# Mutating a minibinder against NAA15

The target was NAA15, the auxiliary subunit of the N-terminal acetyltransferase A complex, from Mesangiospermae.

Target sequence, possibly a single domain: MDLNIIAQISLLEECEYLERALEELHKKESKIVDKLVYKEQEVSLLVKLGHLEEGKALYWALLSMNPDNYW

Starting minibinder: LRRLTEAEIDSLTPAETMVQLLLHMAHRLERMEDHGEAERLAREIEGLHRAAVRGGIISLEDARQIARRLDRIARRIGVEIHINPERDAAAAQ

In silico complex, binder last:
């Protein structure tokens, strides 16, 4: 389920329909079970759209959710 | 590699969507890696794409296996991609 939703959003992103991709991600938030996947996608889109301050905040929130994952 | 329109993206089945995504990502990684693994993978994905264009059956499991290889390549070279088919891939049942 998540993979199909994220794949469509990522394809929109790869084709540079960034605002559409972010809009779809926000609309489908409740259907995306893996919140790390959701946050990673959201951060990527916000950074590409020039929302660096929002992206930095979400990035720090992402690290707080899984601080030991990369150790 | 031709940029898809939004209407074309909206019309894709889930399997076709995954194949197109993998193809675009593989081509991007190919330009960033010089070991040939991403290039070989792009050729495999092109085969799946040709089958999809000819109305062939696209296996979602094949697309998953390719996504895992792309994820491994991307992690090796430090490139972020948004395919996480194995985040908690303890679904070996």
């Amino acid at each position: 389920m998540d993979l199909n939703i994220i794949a469509q959003i990522s394809l929109l992103e790869e084709c540079e329909y960034l605002e559409r991709a972010l809009e779809e991600l926000h609309k489908k938030e409740s259907k995306i079970v893996d919140k790390l996947v959701y946050k990673e996608q959201e951060v990527s889109l916000l950074v590409k759209l020039g929302h660096l301050e929002e992206g930095k905040a979400l990035y720090w929130a992402l690290l707080s959710m899984n601080p030991d994952n990369y150790w | 590699l031709r940029r898809l329109t939004e209407a074309e993206i909206d019309s894709l089945t889930p399997a076709e969507t995954m194949v197109q995504l993998l193809l675009h990502m593989a081509h991007r990684l190919e330009r960033m890696e010089d070991h040939g693994e991403a290039e070989r993978l792009a050729r495999e994905i092109e085969g799946l794409h040709r089958a999809a264009v000819r109305g062939g059956i696209i296996s979602l499991e094949d697309a998953r296996q390719i996504a895992r290889r792309l994820d491994r390549i991307a992690r090796r070279i430090g490139v972020e991609i948004h395919i996480n088919p194995e985040r908690d891939a303890a679904a070996a049942q």

All structures, and all verdicts on whether a mutation strengthened, weakened or preserved binding, were computed rather than measured.

## L4→R

L4→R seemed to hurt predicted binding badly. In the starting design, which served as the parent, the binder's loop residue L4 packed against target L11 and made a backbone hydrogen bond to target Y17. With arginine there, the binder could not be placed on the target with confidence. Arginine has the same backbone groups as leucine, so the likelier problem was a charged side chain on a hydrophobic surface.

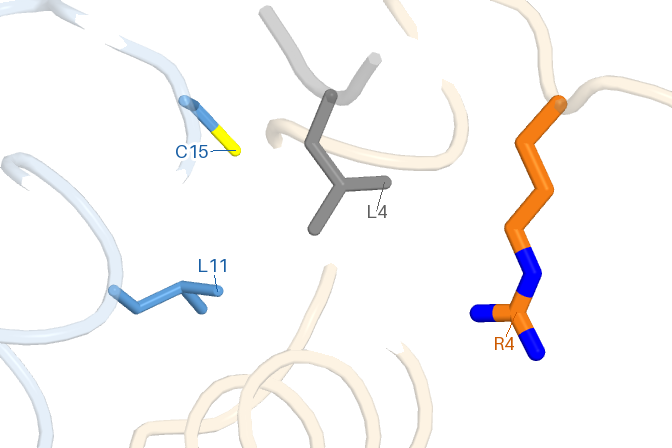
L4→R laid onto the parent's pose, with the old side chain in gray, the new one in orange, and target L11 and C15 in blue. These views use one predicted model apiece and draw its polar contacts as dashes; the description keeps to bonds found in a majority of the models.

## R40→Q

The R40→Q mutant roughly kept its predicted affinity. Position 40 lay in the binder's third helix, where neither arginine nor glutamine made lasting contact with the target, which probably explains why the charge was dispensable. Binder H24 picked up packing against target C15, to no clear benefit, and the mutation was not kept.

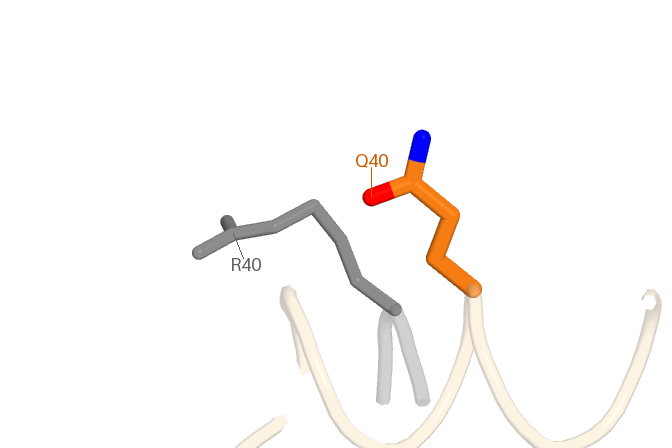
R40→Q, with no target residue near enough to be drawn.

## P14→T

P14→T made a far worse binder in the prediction. P14, in the binder's second helix, had rested against target N4, and the threonine mutant had no reliable binding pose. Proline offers a compact nonpolar ring and restricts the backbone, and threonine may have failed to replace either property.

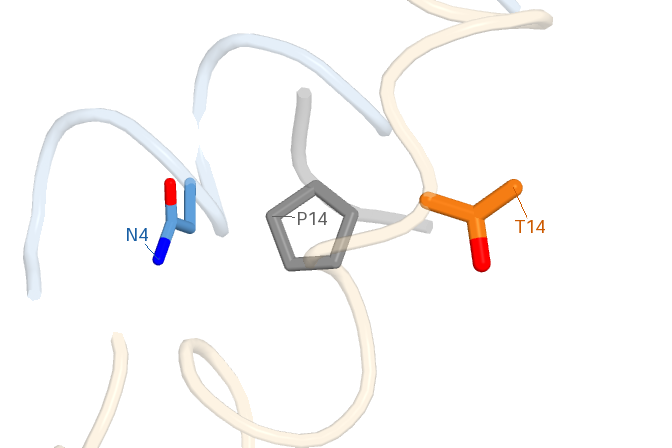
P14→T on the parent's pose, beside target N4.

## I9→V/H24→Q

Modelled binding with I9→V/H24→Q worsened sharply. I9, in the binder's first helix, had nestled among target L11, L12, C15 and Y17, while H24 in the second helix only grazed target L11, E14 and C15. No convincing complex emerged for the mutant. Valine is a carbon shorter than isoleucine and may have underfilled that hydrophobic patch, but neither mutation was tested alone, so the blame could not be assigned.

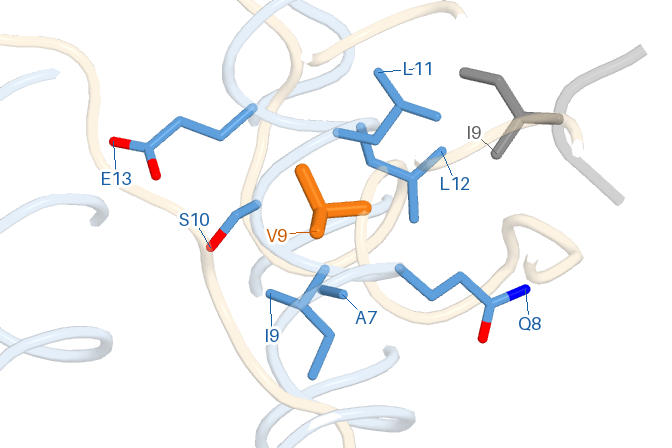
I9→V on the parent's pose, with the target stretch from A7 to E13.

## T5→R

T5→R appeared to do severe harm to computed binding. The binder's loop residue T5 had only brushed target Y17, yet the arginine mutant could not be positioned reliably. So slight a contact did not explain so large a loss.

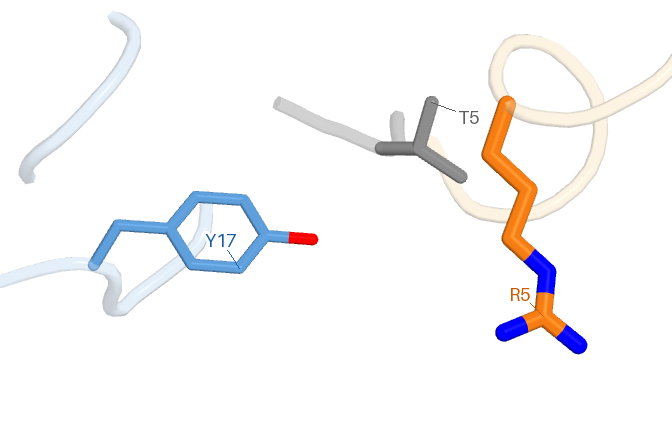
T5→R superimposed on the parent, near target Y17.

## P14→S

The P14→S mutant lost much of its predicted affinity. Where the binder's proline had packed against target N4, serine left the pose uncertain. Since serine is smaller than threonine and unbranched, the earlier loss now looked less like crowding and more like the cost of removing proline.

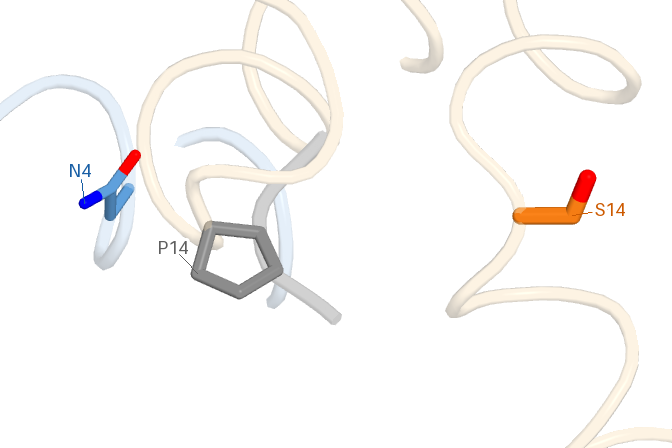
P14→S on the parent's pose, beside target N4.

## P14→N

P14→N gave a much weaker binder, as modelled. Asparagine could in principle hydrogen-bond with target N4, but no dependable pose supported such a pairing. Threonine, serine and asparagine had all fared alike, suggesting that proline's ring or rigidity mattered more here than a polar partner for the target's amide.

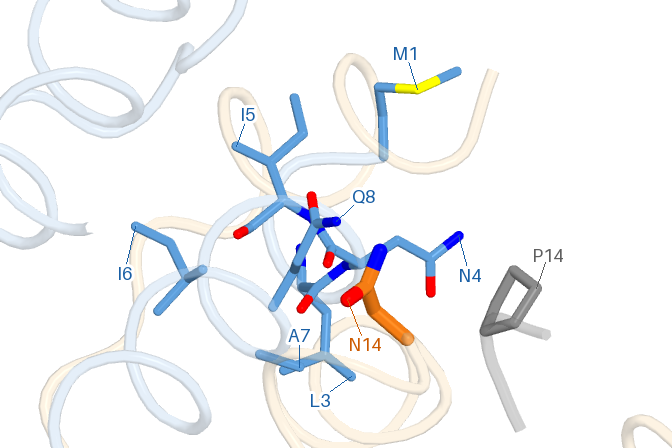
P14→N on the parent's pose, with target residues including L3, N4, A7 and Q8.

## L21→W

Predicted binding with L21→W worsened. In the binder's second helix, tryptophan lay against target A7 and S10 just as leucine had. Elsewhere, binder H82 lost its hydrogen bond to target E13, and binder R87 its salt bridge to target E40. Small residues on a target helix let a partner come close, so the bulky ring may have shifted the binder without gaining new packing partners.

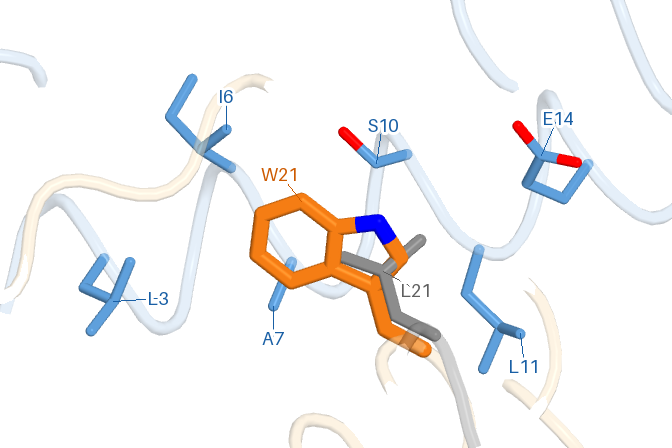
L21→W among target L3, I6, A7, S10, L11 and E14.

## R28→D

R28→D looked very damaging to modelled binding. R28, in the binder's second helix, had formed a salt bridge with target E14, and the aspartate mutant had no trustworthy pose. The mutation swapped a long positive side chain for a short negative one, plausibly turning attraction into repulsion.

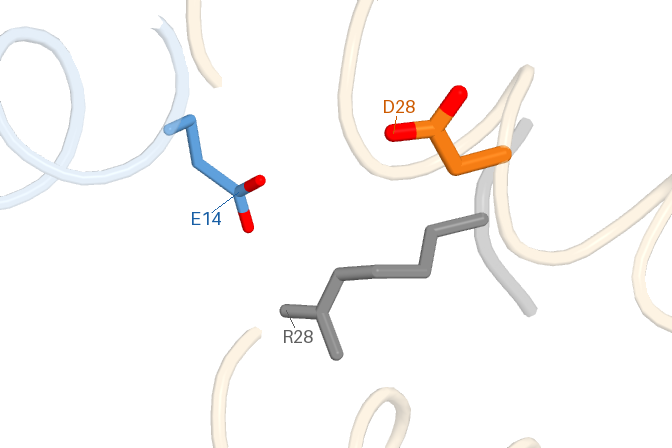
R28→D superimposed on the parent, with target E14.

## L12→V/I83→R

The L12→V/I83→R mutant suffered a large drop in predicted affinity. Both positions lay in binder loops: L12 had made only glancing contact with target L11, and I83 had no persistent target partner. The mutant's placement was uncertain, and those sparse contacts did not say why. Either mutation might have disturbed the binder's own packing.

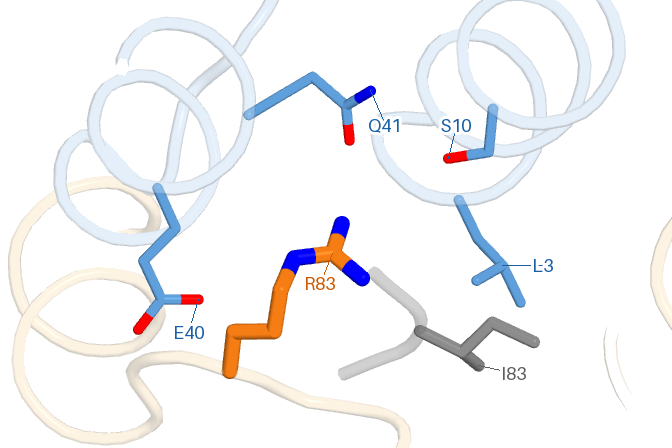
I83→R on the parent's pose, with target L3, S10, E40 and Q41.

## R28→H

R28→H yielded a poorer binder in the calculation. The salt bridge to target E14 disappeared, histidine found no stable contact in its place, and binder H82 lost its hydrogen bond to target E13. Histidine is shorter than arginine and mostly neutral. It cost less than aspartate had, consistent with the target's glutamate favoring a positive partner over a neutral one, and a neutral one over a negative one.

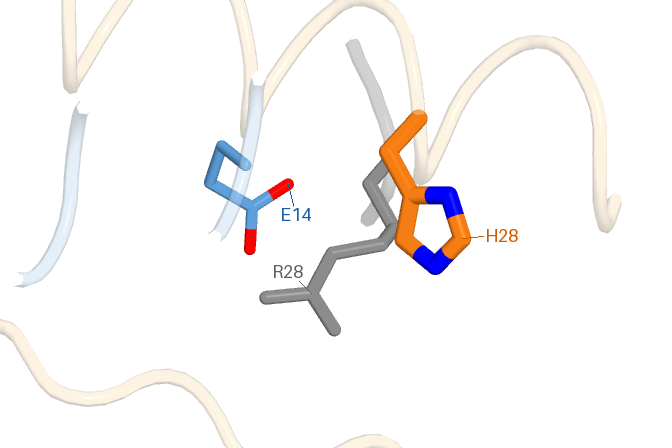
R28→H, shown with target E14.

## T5→I

Computed binding with T5→I declined, though less steeply than with T5→R. Threonine had lightly touched target Y17, and isoleucine left the complex without a well-defined pose. Both side chains branch close to the backbone, so keeping that shape while adding hydrophobicity was apparently no help to this binder loop.

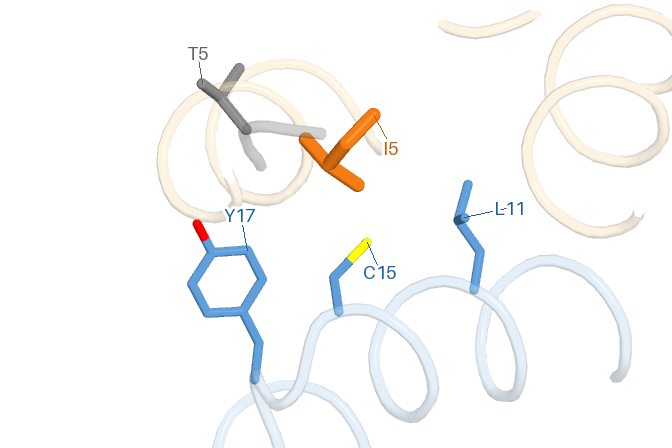
T5→I, with target L11, C15 and Y17.

## T5→W

T5→W seemed to help predicted binding greatly, and this mutant became the parent. Tryptophan itself only skimmed target Y17, as threonine had, and the contact changes lay elsewhere. Binder E6 gained a backbone hydrogen bond to target Y17, binder H24 packed against target C15, and binder M25 against target E14. Meanwhile, binder R3 lost its packing against target C15, binder H82 its hydrogen bond to target E13, and binder R87 its salt bridge to target E40.

The flat aromatic ring may have settled the loop and reseated the binder in a way that arginine and isoleucine could not, although its own contact did not explain the gain. The same H82 and R87 interactions had vanished with L21→W, so their loss was by itself a poor guide to the outcome.

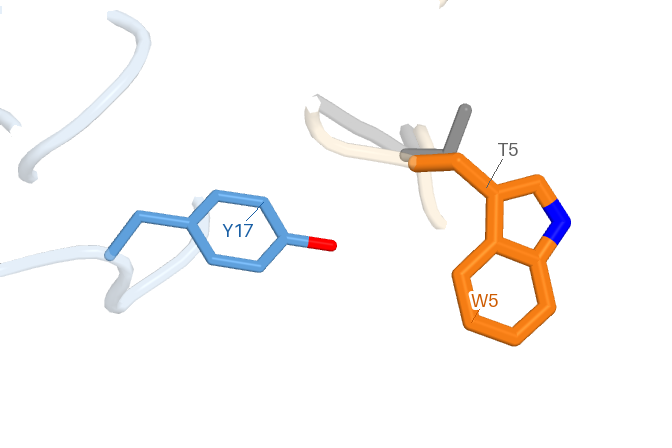
T5→W, beside target Y17.

## I57→W

The I57→W mutant lost predicted affinity relative to the new parent. The binder's loop residue I57 had packed against target L3. Tryptophan kept that contact and reached target N4 too, but binder T17 no longer packed against target L11. Extra bulk at this end of the interface may have loosened the more central packing.

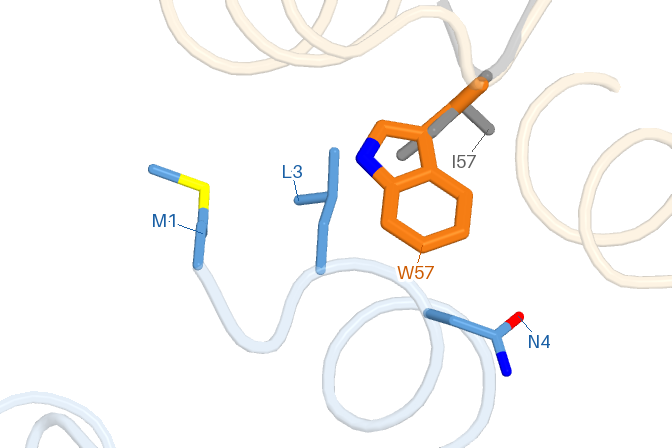
I57→W, with target M1, L3 and N4.

## R3→L/M18→F

R3→L/M18→F produced what was predicted to be a worse binder. The binder's loop residue R3 had grazed target C15 and Y17, whereas leucine made no consistent contact. In the binder's second helix, phenylalanine preserved M18's packing against target L3 and added target A7, while binder A51 also came to rest on target L3. This broader packing did not translate into a better design, and the cost could have come from either mutation or both.

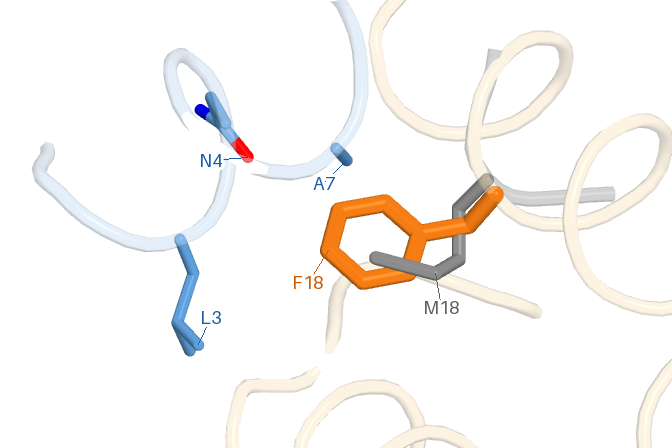
M18→F, with target L3, N4 and A7.

## T17→M

Modelled binding with T17→M deteriorated greatly. T17, in the binder's second helix, had fitted against target A7, Q8 and L11, and with methionine no credible pose was found. Those target residues lay on neighboring turns of one helical face. A short side chain probably let the two helices approach closely, leaving little room for a longer one.

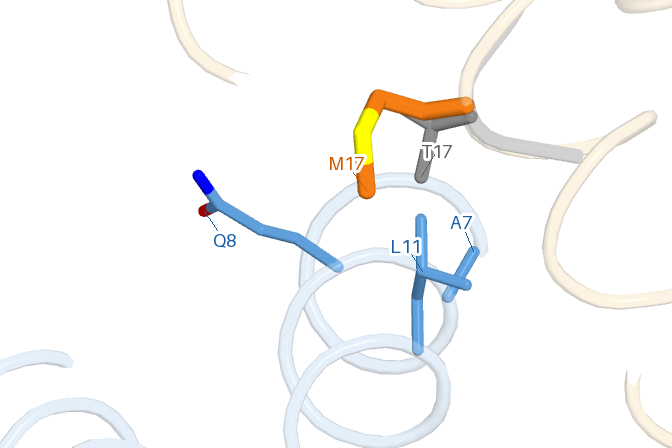
T17→M on the parent's pose, with target A7, Q8 and L11.

## H24→R/G55→Q

H24→R/G55→Q appeared to improve computed binding, and both mutations joined T5→W in the parent. In the binder's second helix, H24 had packed against target L11, E14 and C15, which arginine touched only lightly. In the third helix, G55 had lacked a regular target contact, whereas glutamine packed against target L3. Binder E6 lost its backbone hydrogen bond to target Y17 and its salt bridge to target R20, and binder M25 eased away from target E14.

Glutamine's methylene groups can cover a leucine that glycine cannot reach, and arginine might have suited the negative charge around target E14, though it formed no salt bridge. Either could have outweighed the lost contacts, and no mutant separated them.

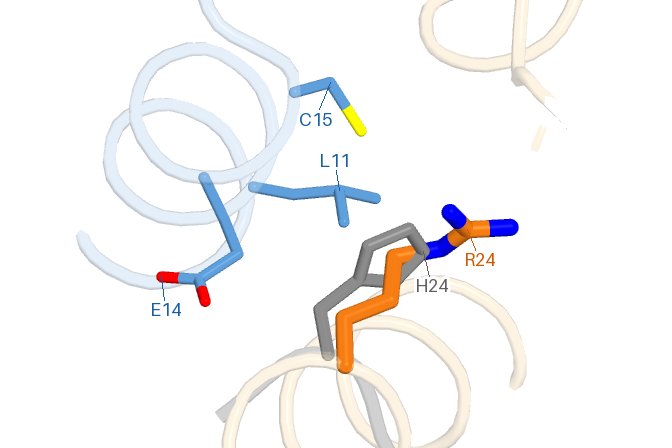
H24→R, with target L11, E14 and C15.

## R3→L/M25→R

The R3→L/M25→R mutant held about the same predicted affinity, and neither mutation was carried forward. In this parent, binder R3 hydrogen-bonded to target Y17, which leucine merely brushed. In the binder's second helix, arginine turned M25's faint contact with target E14 into packing and a salt bridge. The gain and loss may have cancelled, or both may have been minor, since target E14 already had a partner in binder R28.

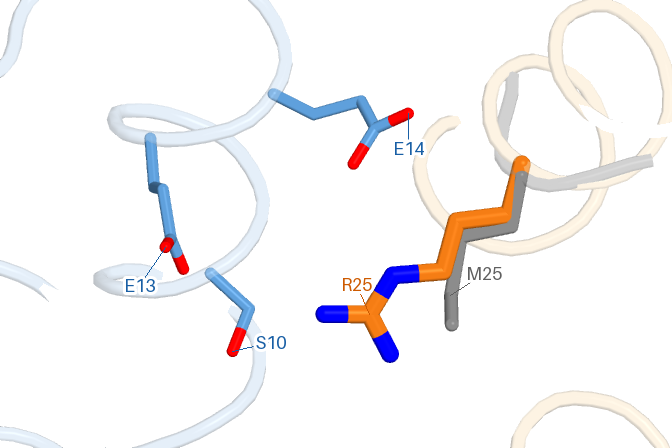
M25→R, with target S10, E13 and E14.

## T5→W/H24→R/G55→Q

The best design overall carried T5→W/H24→R/G55→Q. It was predicted to bind far better than the starting design, and its interface was modelled with confidence.

Final sequence: LRRLWEAEIDSLTPAETMVQLLLRMAHRLERMEDHGEAERLAREIEGLHRAAVRQGIISLEDARQIARRLDRIARRIGVEIHINPERDAAAAQ

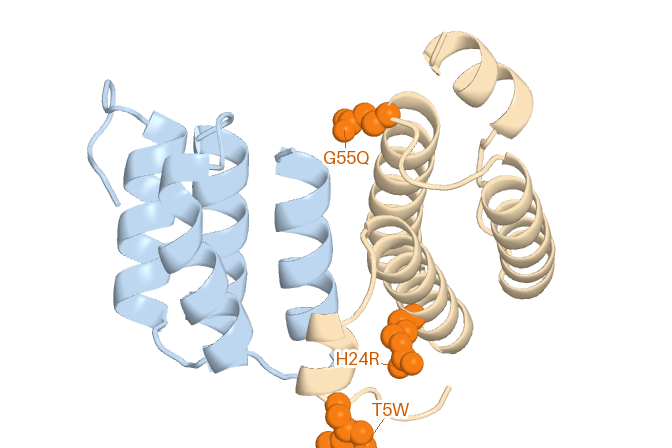
The whole final complex, with the target in pale blue, the binder in pale orange, and the side chains changed by T5→W/H24→R/G55→Q as orange spheres.

## What this target wants from a binder

The predictions favored hydrophobic cover for the target patch formed by L11, L12, C15 and Y17, supplied chiefly by binder L4 and I9. Around it, binder R3 and a backbone contact from binder L4 provided hydrogen bonds to target Y17, and binder E6 lay against target Y17 and R20.

Along the binder's second helix, they favored a close fit: proline at 14 against target N4, a short side chain such as threonine at 17 against target A7, Q8 and L11, and leucine rather than tryptophan at 21 against target A7, S10 and L11. Binder Q20 added packing on target L11, while binder M18, Q55 and I57 gathered around target L3.

Complementary charges completed the modelled interface. A long, positive side chain at binder 28 suited target E14, and binder D10 paired with target R20, although that pair was never tested by mutation. The predictions also preferred tryptophan at binder 5, despite its slight direct contact, and binder R24 and Q55 taken together.

They argued against arginine at binder 4, arginine or isoleucine at 5, small polar replacements for P14, extra bulk at 17, 21 or 57, and removing or reversing the charge at 28. Added contacts did not reliably improve predicted binding, so each mutation was best judged together with its effects on the rest of the interface.